A phenylalanine, the second-to-last residue of the target, sits on a strand amid hydrophobic side chains, with a long loop close by. The target is a flagellar operon protein from Desulfuromonas, and the binder is a nanobody. All structures and outcomes here are computed rather than measured, so real binding may differ.

Target sequence: MATPAVRHAAKDVGTIRFSAHSRQRMLKRGVQFSAGQLARIEEALITLQHKGSRTSVVMVDGAALVVSVPQATVVTVVDQAGLRDQVFTNIDSAVFA

Starting nanobody: QVQLQESGGGLVQAGDSLRLSCAASGRFDRIDFMGWFRQAPGKEREFVAASDYRGYYADSVKGRFTISRNNAKNTVYLQMNSLKPEDTAVYYCVAFILFYNPVTGQRSLPVYWGQGTQVTVSS

The two are predicted to dock like this:
Amino acid sequence: MATPAVRHAAKDVGTIRFSAHSRQRMLKRGVQFSAGQLARIEEALITLQHKGSRTSVVMVDGAALVVSVPQATVVTVVDQAGLRDQVFTNIDSAVFA
Amino acid sequence: QVQLQESGGGLVQAGDSLRLSCAASGRFDRIDFMGWFRQAPGKEREFVAASDYRGYYADSVKGRFTISRNNAKNTVYLQMNSLKPEDTAVYYCVAFILFYNPVTGQRSLPVYWGQGTQVTVSS
């Protein structure tokens, strides 16, 4: 059972959190992400961390996530309907997951 | 500012191919993505495909649709092969375009949509 380092390394790889605000918006709007989508989002986070990004838009199929990269946290979610007239401000990068 | 001009839609039979184009024009610093969403009658708009330096596809179109870009023309293409009646929809071009303000150092990412082009696939 000597996997603390392996477990910590896996824990250090792209673990993303959802703020209380983003979870409330997801619930209200009926937005959920599959395990496969979450894995792609976490890979995108790793890319953003390597670029030194601070606030990024991550596109996942039809939804947009505003991510605070240093905090590894989704701070807001914009569903497909909300994208029509959307302008994201204070964003330094955007990626597709 | 920025305008997206779509072309290539039409009426075809099942099994046929179509190629959609969308050209971005106007003043901007960089196009981060271009891509396509579609909306069938009575359904919500859904993601189809997007391109940055790679192609991304909805599961329903993988293997049949191919997205590509011509960066010199700021144009994205969607090659649609083996079309099925369920591909019938209005196809909307989308572009995520980054603007840099050199005075404030701030960046913004407005999302631009085309007006849509109809694709109808009859059996």

Numbering is sequential along each chain, with no antibody scheme, and both chains happen to have a Phe96. The target's is the one just described, and it starts out surrounded by binder Phe33, Phe47, Ala50 and Tyr56. The binder's lies in CDR3, against target Met59. Further along, CDR3 pairs backbone to backbone with the target loop from Gln86 to Ile91. Every swap is in the binder, and each mutant is compared with the parent sequence, meaning the best design so far.

Following Tyr56→Leu + Phe96→Leu, predicted binding to the target is sharply reduced. The mutant loses the CDR2 ring lying on target Phe96 and the CDR3 ring lying on target Met59, and it cannot be placed reliably on the target. Leucine may be a poor substitute for a flat ring, though the two swaps cannot be separated here.

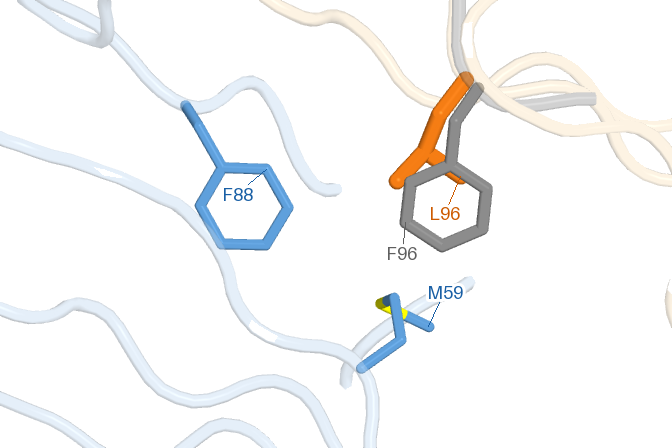
Phe96→Leu near target Met59 and Phe88, with the old side chain gray, the new one orange and target residues blue. Each close-up shows one of several predicted models, with close polar atoms joined by dashes; the text follows the consensus of the predictions, so the two can differ.

Assessed next, Ile31→Val + Asp32→Asn is predicted to perform like the parent sequence. In CDR1, position 31 has no lasting contact with either side chain, while Asn32 rests against target Ala94, which the aspartate only grazes. Neither conservative swap is kept.

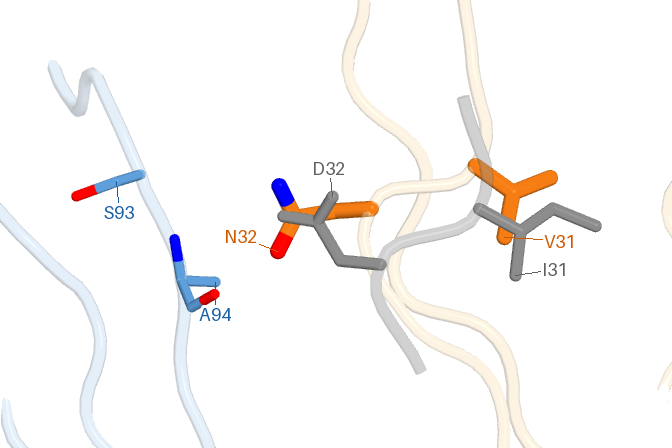
Ile31→Val + Asp32→Asn, with target Ser93 and Ala94.

With Tyr56→Met + Ser108→Arg, the modelled binder appears to hold the target less tightly. Tyr56 covers target Phe96, and Ser108 skims target Val87, Phe88 and Ile91. The mutant has no dependable bound structure, so the cause could be the missing ring, the bulky new charge or both.

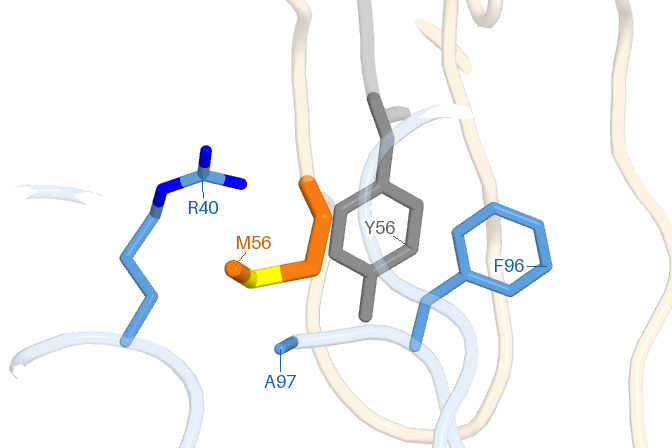
Tyr56→Met, with target Arg40, Phe96 and Ala97.

Tyr56→Leu alone: a worse predicted binder. Its placement is again uncertain, which suggests that hydrophobicity alone is not enough beside target Phe96. The loss is smaller than in the first mutant, implying that the swap at binder Phe96 adds damage there.

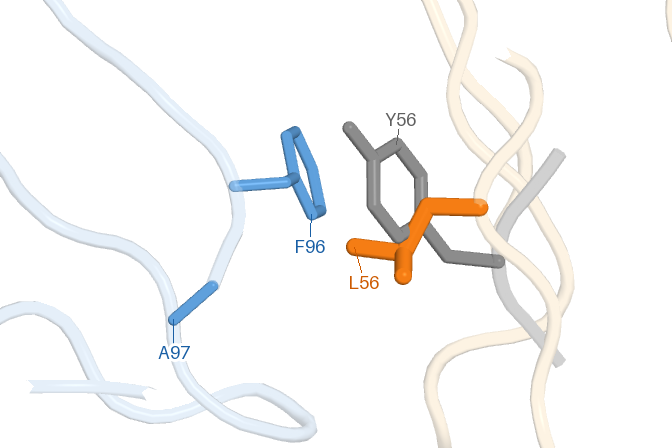
Tyr56→Leu beside target Phe96 and Ala97.

The Phe33→Tyr mutation compromises predicted affinity for the target. This CDR1 ring nestles among target Met59, Ala94, Val95 and Phe96, and the tyrosine version yields no convincing complex. The added hydroxyl probably lacks room or a hydrogen-bond partner in that greasy spot. The starting design remains the parent sequence.

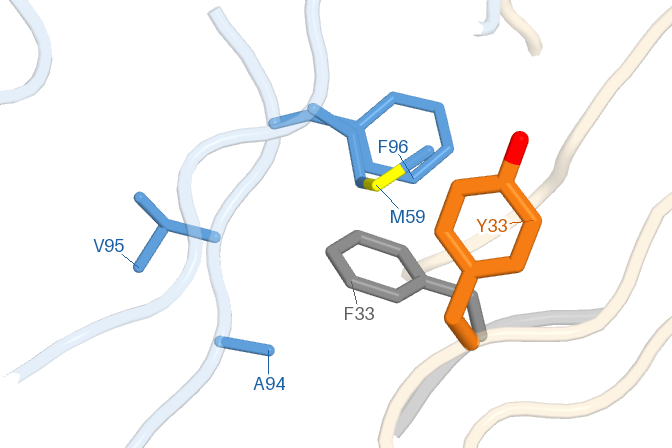
Phe33→Tyr among target Met59, Ala94, Val95 and Phe96.

Following Ser108→Asn + Pro110→Tyr, predicted binding is enhanced. Where serine only brushes the target loop, Asn108 lies against target Thr89 and hydrogen-bonds to the backbone of Asn90. Tyr110 sits on target Val87, as the proline does. The longer reach of the amide is a plausible explanation, but either swap could contribute, and both are carried forward.

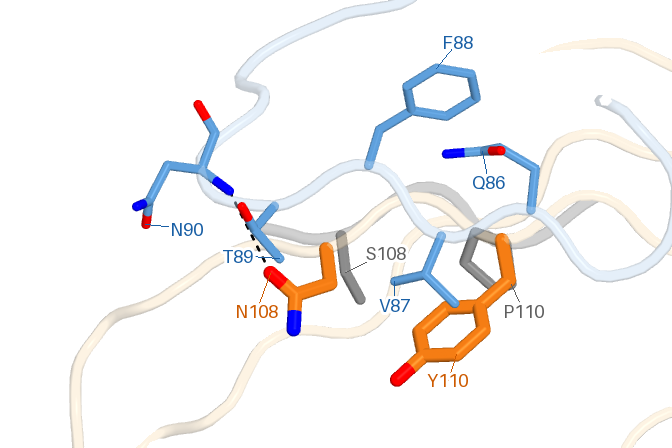
Ser108→Asn + Pro110→Tyr along target residues Gln86 to Asn90.

Assessed on this new background, Tyr56→His is predicted to outperform the parent sequence. The tyrosine now touches target Phe96 and Ala97, whereas histidine keeps the Phe96 contact and hydrogen-bonds to the Ala97 backbone. Unlike leucine or methionine, it offers a flat ring with polar nitrogens, which seems to suit an aromatic side chain next to accessible backbone. His56 is kept.

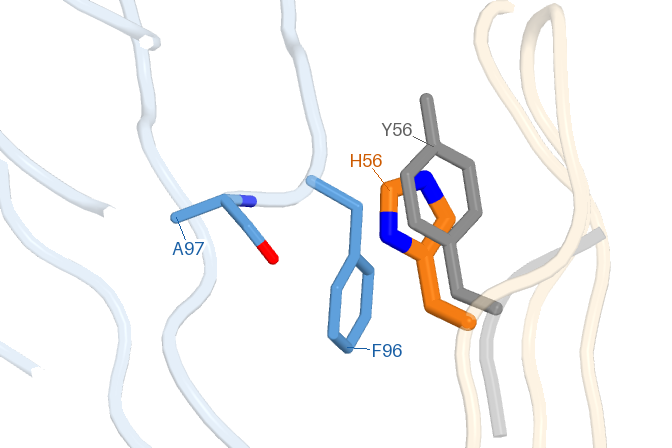
Tyr56→His beside target Phe96 and Ala97.

With His56→Ala, the binder is expected to bind less tightly. Alanine still touches target Phe96, but it offers much less surface and loses the hydrogen bond to Ala97. That supports the case for a polar ring, and histidine stays.

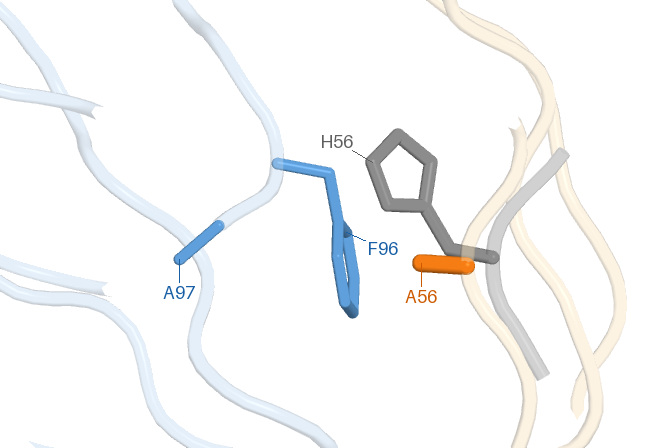
His56→Ala beside target Phe96 and Ala97.

Phe33→Pro + Phe96→Arg: a far worse binder in the prediction. Both original rings contact target Met59, and without them no trustworthy complex emerges. Proline may distort CDR1, and arginine would bring a charge into a hydrophobic patch. Both swaps are discarded.

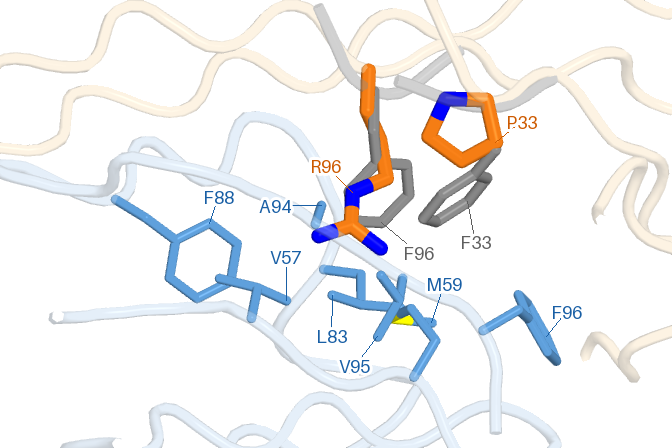
Phe33→Pro + Phe96→Arg laid onto the earlier design's pose, with target residues including Met59, Leu83, Phe88 and Phe96.

The Asp32→Met + Asp52→Ser mutation boosts predicted affinity. Met32 gives up a hydrogen bond to the backbone of target Ala94 and lies across both Ser93 and Ala94. Ser52 retains the bond to the backbone of target Phe96 and also presses against that residue. Elsewhere, binder His56 gains contact with target Ala97, while binder Arg30 loses its bond to the target Asp92 backbone. Shedding two charges beside a largely nonpolar strand may make burial easier. Both swaps join the parent sequence.

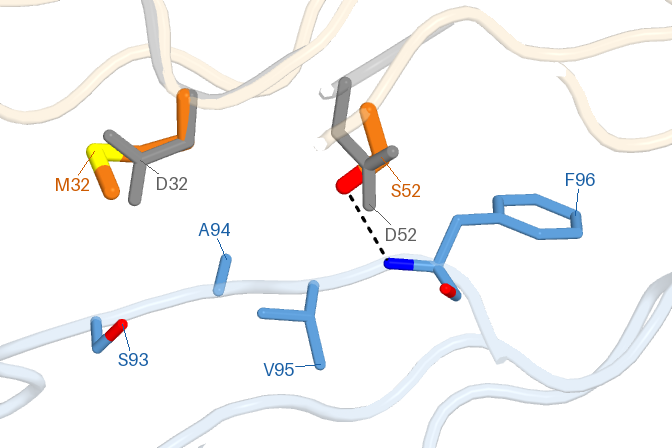
Asp32→Met + Asp52→Ser along target Ser93, Ala94, Val95 and Phe96.

Following Met32→Phe + Ser52→Asp, computed binding is reduced. Phe32 touches the same target residues as methionine, and Asp52 keeps the backbone bond to target Phe96 but not the packing. Binder His56 loses a bond to that backbone and its contact with target Ala97, and binder Gln106 loses a bond to target Asn90. The stiffer side chain or the restored charge may shift the fit, and neither is kept.

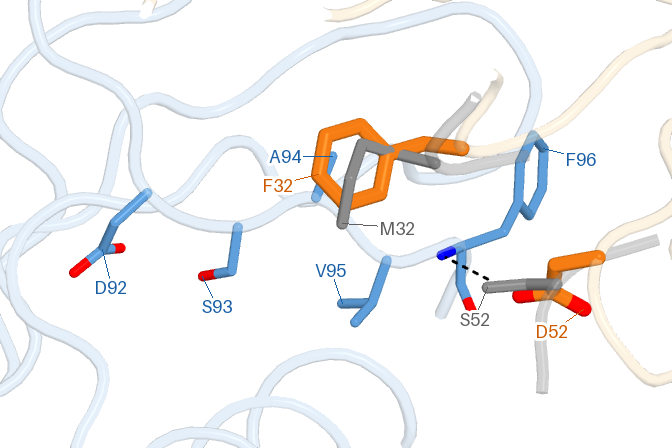
Met32→Phe + Ser52→Asp along target residues Asp92 to Phe96.

Assessed together, Tyr53→Ile + Arg107→Thr give a binder predicted to match the parent sequence. Position 53 loses its contact with target Val95, while Thr107 preserves the backbone pairing with target Asn90 and Ile91 and leans on Ile91. Binder Met32 and Ser52 lose contacts as others form at target Gln80 and Leu83, so gains and losses may cancel. The parent sequence stands.

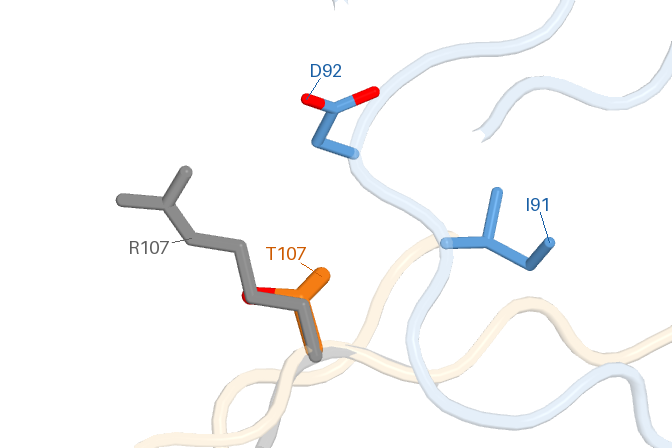
Arg107→Thr beside target Ile91 and Asp92.

With Asp29→Gly + Phe99→Glu, the modelled binder appears to grip the target more tightly. Neither position makes a lasting contact before or after, so direct contacts do not explain the gain. The framework may settle differently: binder Phe37 picks up target Leu83, and binder Phe47 picks up target Gly62 and a backbone bond to Gln80. Meanwhile, binder Arg45 loses its bond to target Gln80, and binder Ser52 lets go of target Phe96. Both swaps are carried forward.

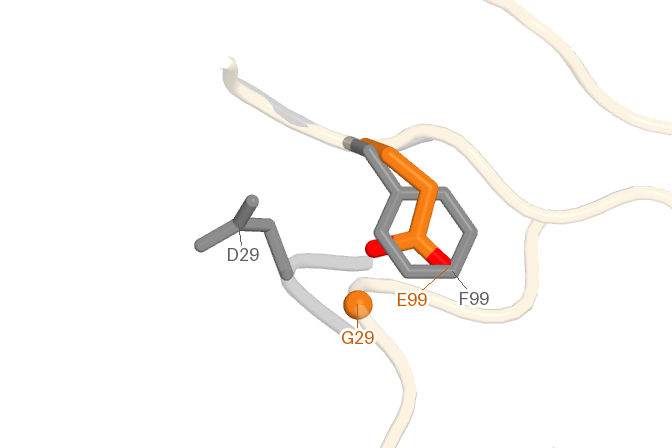
Asp29→Gly + Phe99→Glu, with no target residue close enough to be drawn.

Arg54→Trp + Val111→Met: a weaker predicted binder. Trp54 loses the arginine's glancing contact with target Ala97. Met111 reaches target Leu83, which valine only skims, but binder Phe96 and Trp113 both lose their hold on that leucine. The methionine may crowd them out, although its effect is not isolated. The pair is dropped.

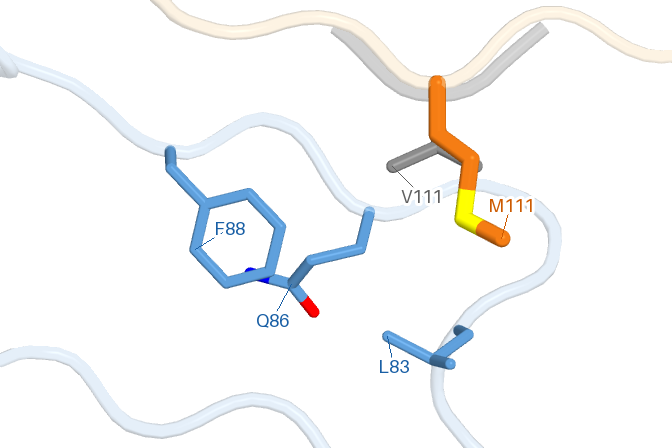
Val111→Met near target Leu83, Gln86 and Phe88.

The Gln106→Val + Val111→Asn mutation leaves predicted affinity about where it is. Val106 still touches target Asn90 but loses the hydrogen bond, while Asn111 gains bonds to the backbone of target Leu83 and Gln86. Binder Arg45 and Trp113 lose packing against target Arg84 and Leu83, respectively. It looks like an even trade, and neither swap is adopted.

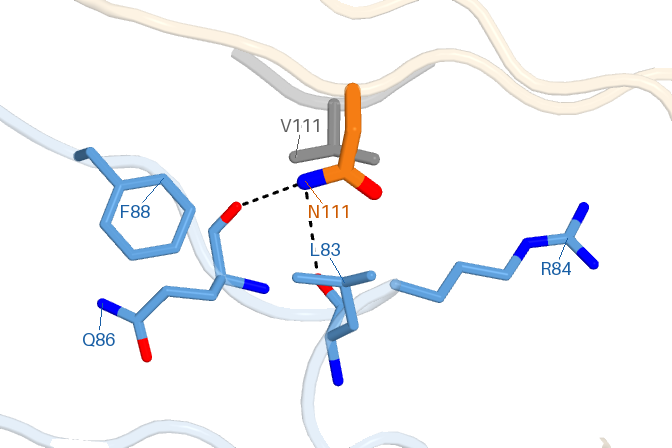
Val111→Asn near target Leu83, Arg84, Gln86 and Phe88.

Following Arg107→Val, predicted binding is essentially unaltered. The hydrogen bonds to target Asn90 and Ile91 come from the main chain and survive, which probably explains why both valine and threonine are tolerated. Arg107 stays.

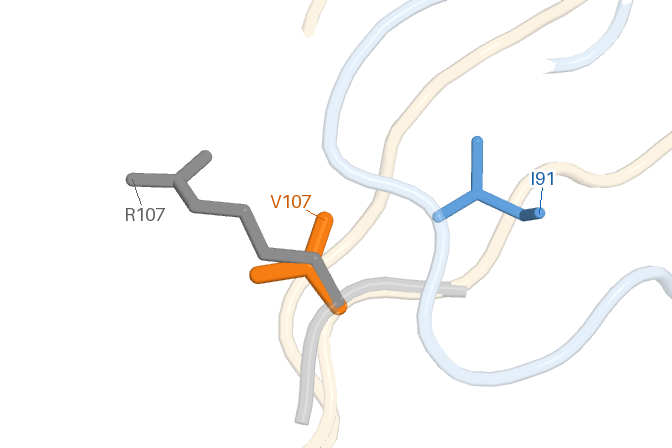
Arg107→Val beside target Ile91.

Assessed as a pair, Phe96→His + Arg107→Phe are predicted to underperform the parent sequence by a wide margin. Binder Phe96 normally lies on target Met59 and Leu83, and Arg107 pairs with the target loop, but this mutant finds no well-defined placement. A polar ring in the hydrophobic patch is the likelier problem, although a bulky ring at 107 is never tested alone. Neither is kept.

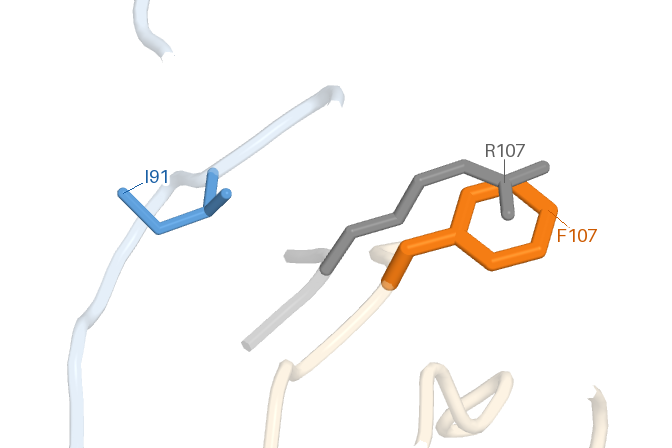
Arg107→Phe laid onto the earlier design's pose, beside target Ile91.

The best design overall carries Asp29→Gly + Asp32→Met + Asp52→Ser + Tyr56→His + Phe99→Glu + Ser108→Asn + Pro110→Tyr, and it is predicted to bind far better than the starting nanobody.

Final sequence: QVQLQESGGGLVQAGDSLRLSCAASGRFGRIMFMGWFRQAPGKEREFVAASSYRGHYADSVKGRFTISRNNAKNTVYLQMNSLKPEDTAVYYCVAFILEYNPVTGQRNLYVYWGQGTQVTVSS

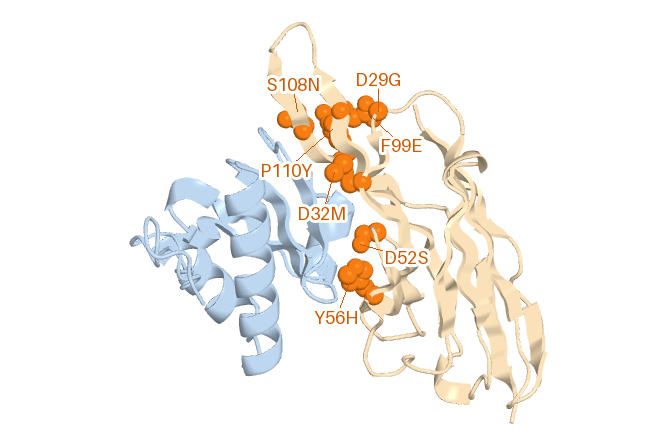
The whole final complex, with the target pale blue, the binder pale orange and side chains that differ from the start as orange spheres.

For this target, the predictions favor a hydrophobic core against Met59, Leu83 and the strand ending in Phe96. Keep phenylalanine at binder positions 33 and 96, backed by framework Phe37, Phe47 and Trp113, which make contacts but are never swapped. Around that core, they favor a hydrogen-bonding ring at 56, with histidine the best tried, and the uncharged pair Met32 and Ser52.

In CDR3, the favored design pairs the backbone of 107 and Leu109 with the target loop, with Asn108 and Tyr110 alongside and some freedom in the side chain at 107. Gly29 and Glu99 help as a pair, apparently indirectly. The predictions argue against a hydroxyl on the ring at 33, a side chain without a ring at 56 and the bulky combination of Trp54 and Met111. Every mutant that replaces binder Phe96, always alongside another swap, is predicted to bind far worse.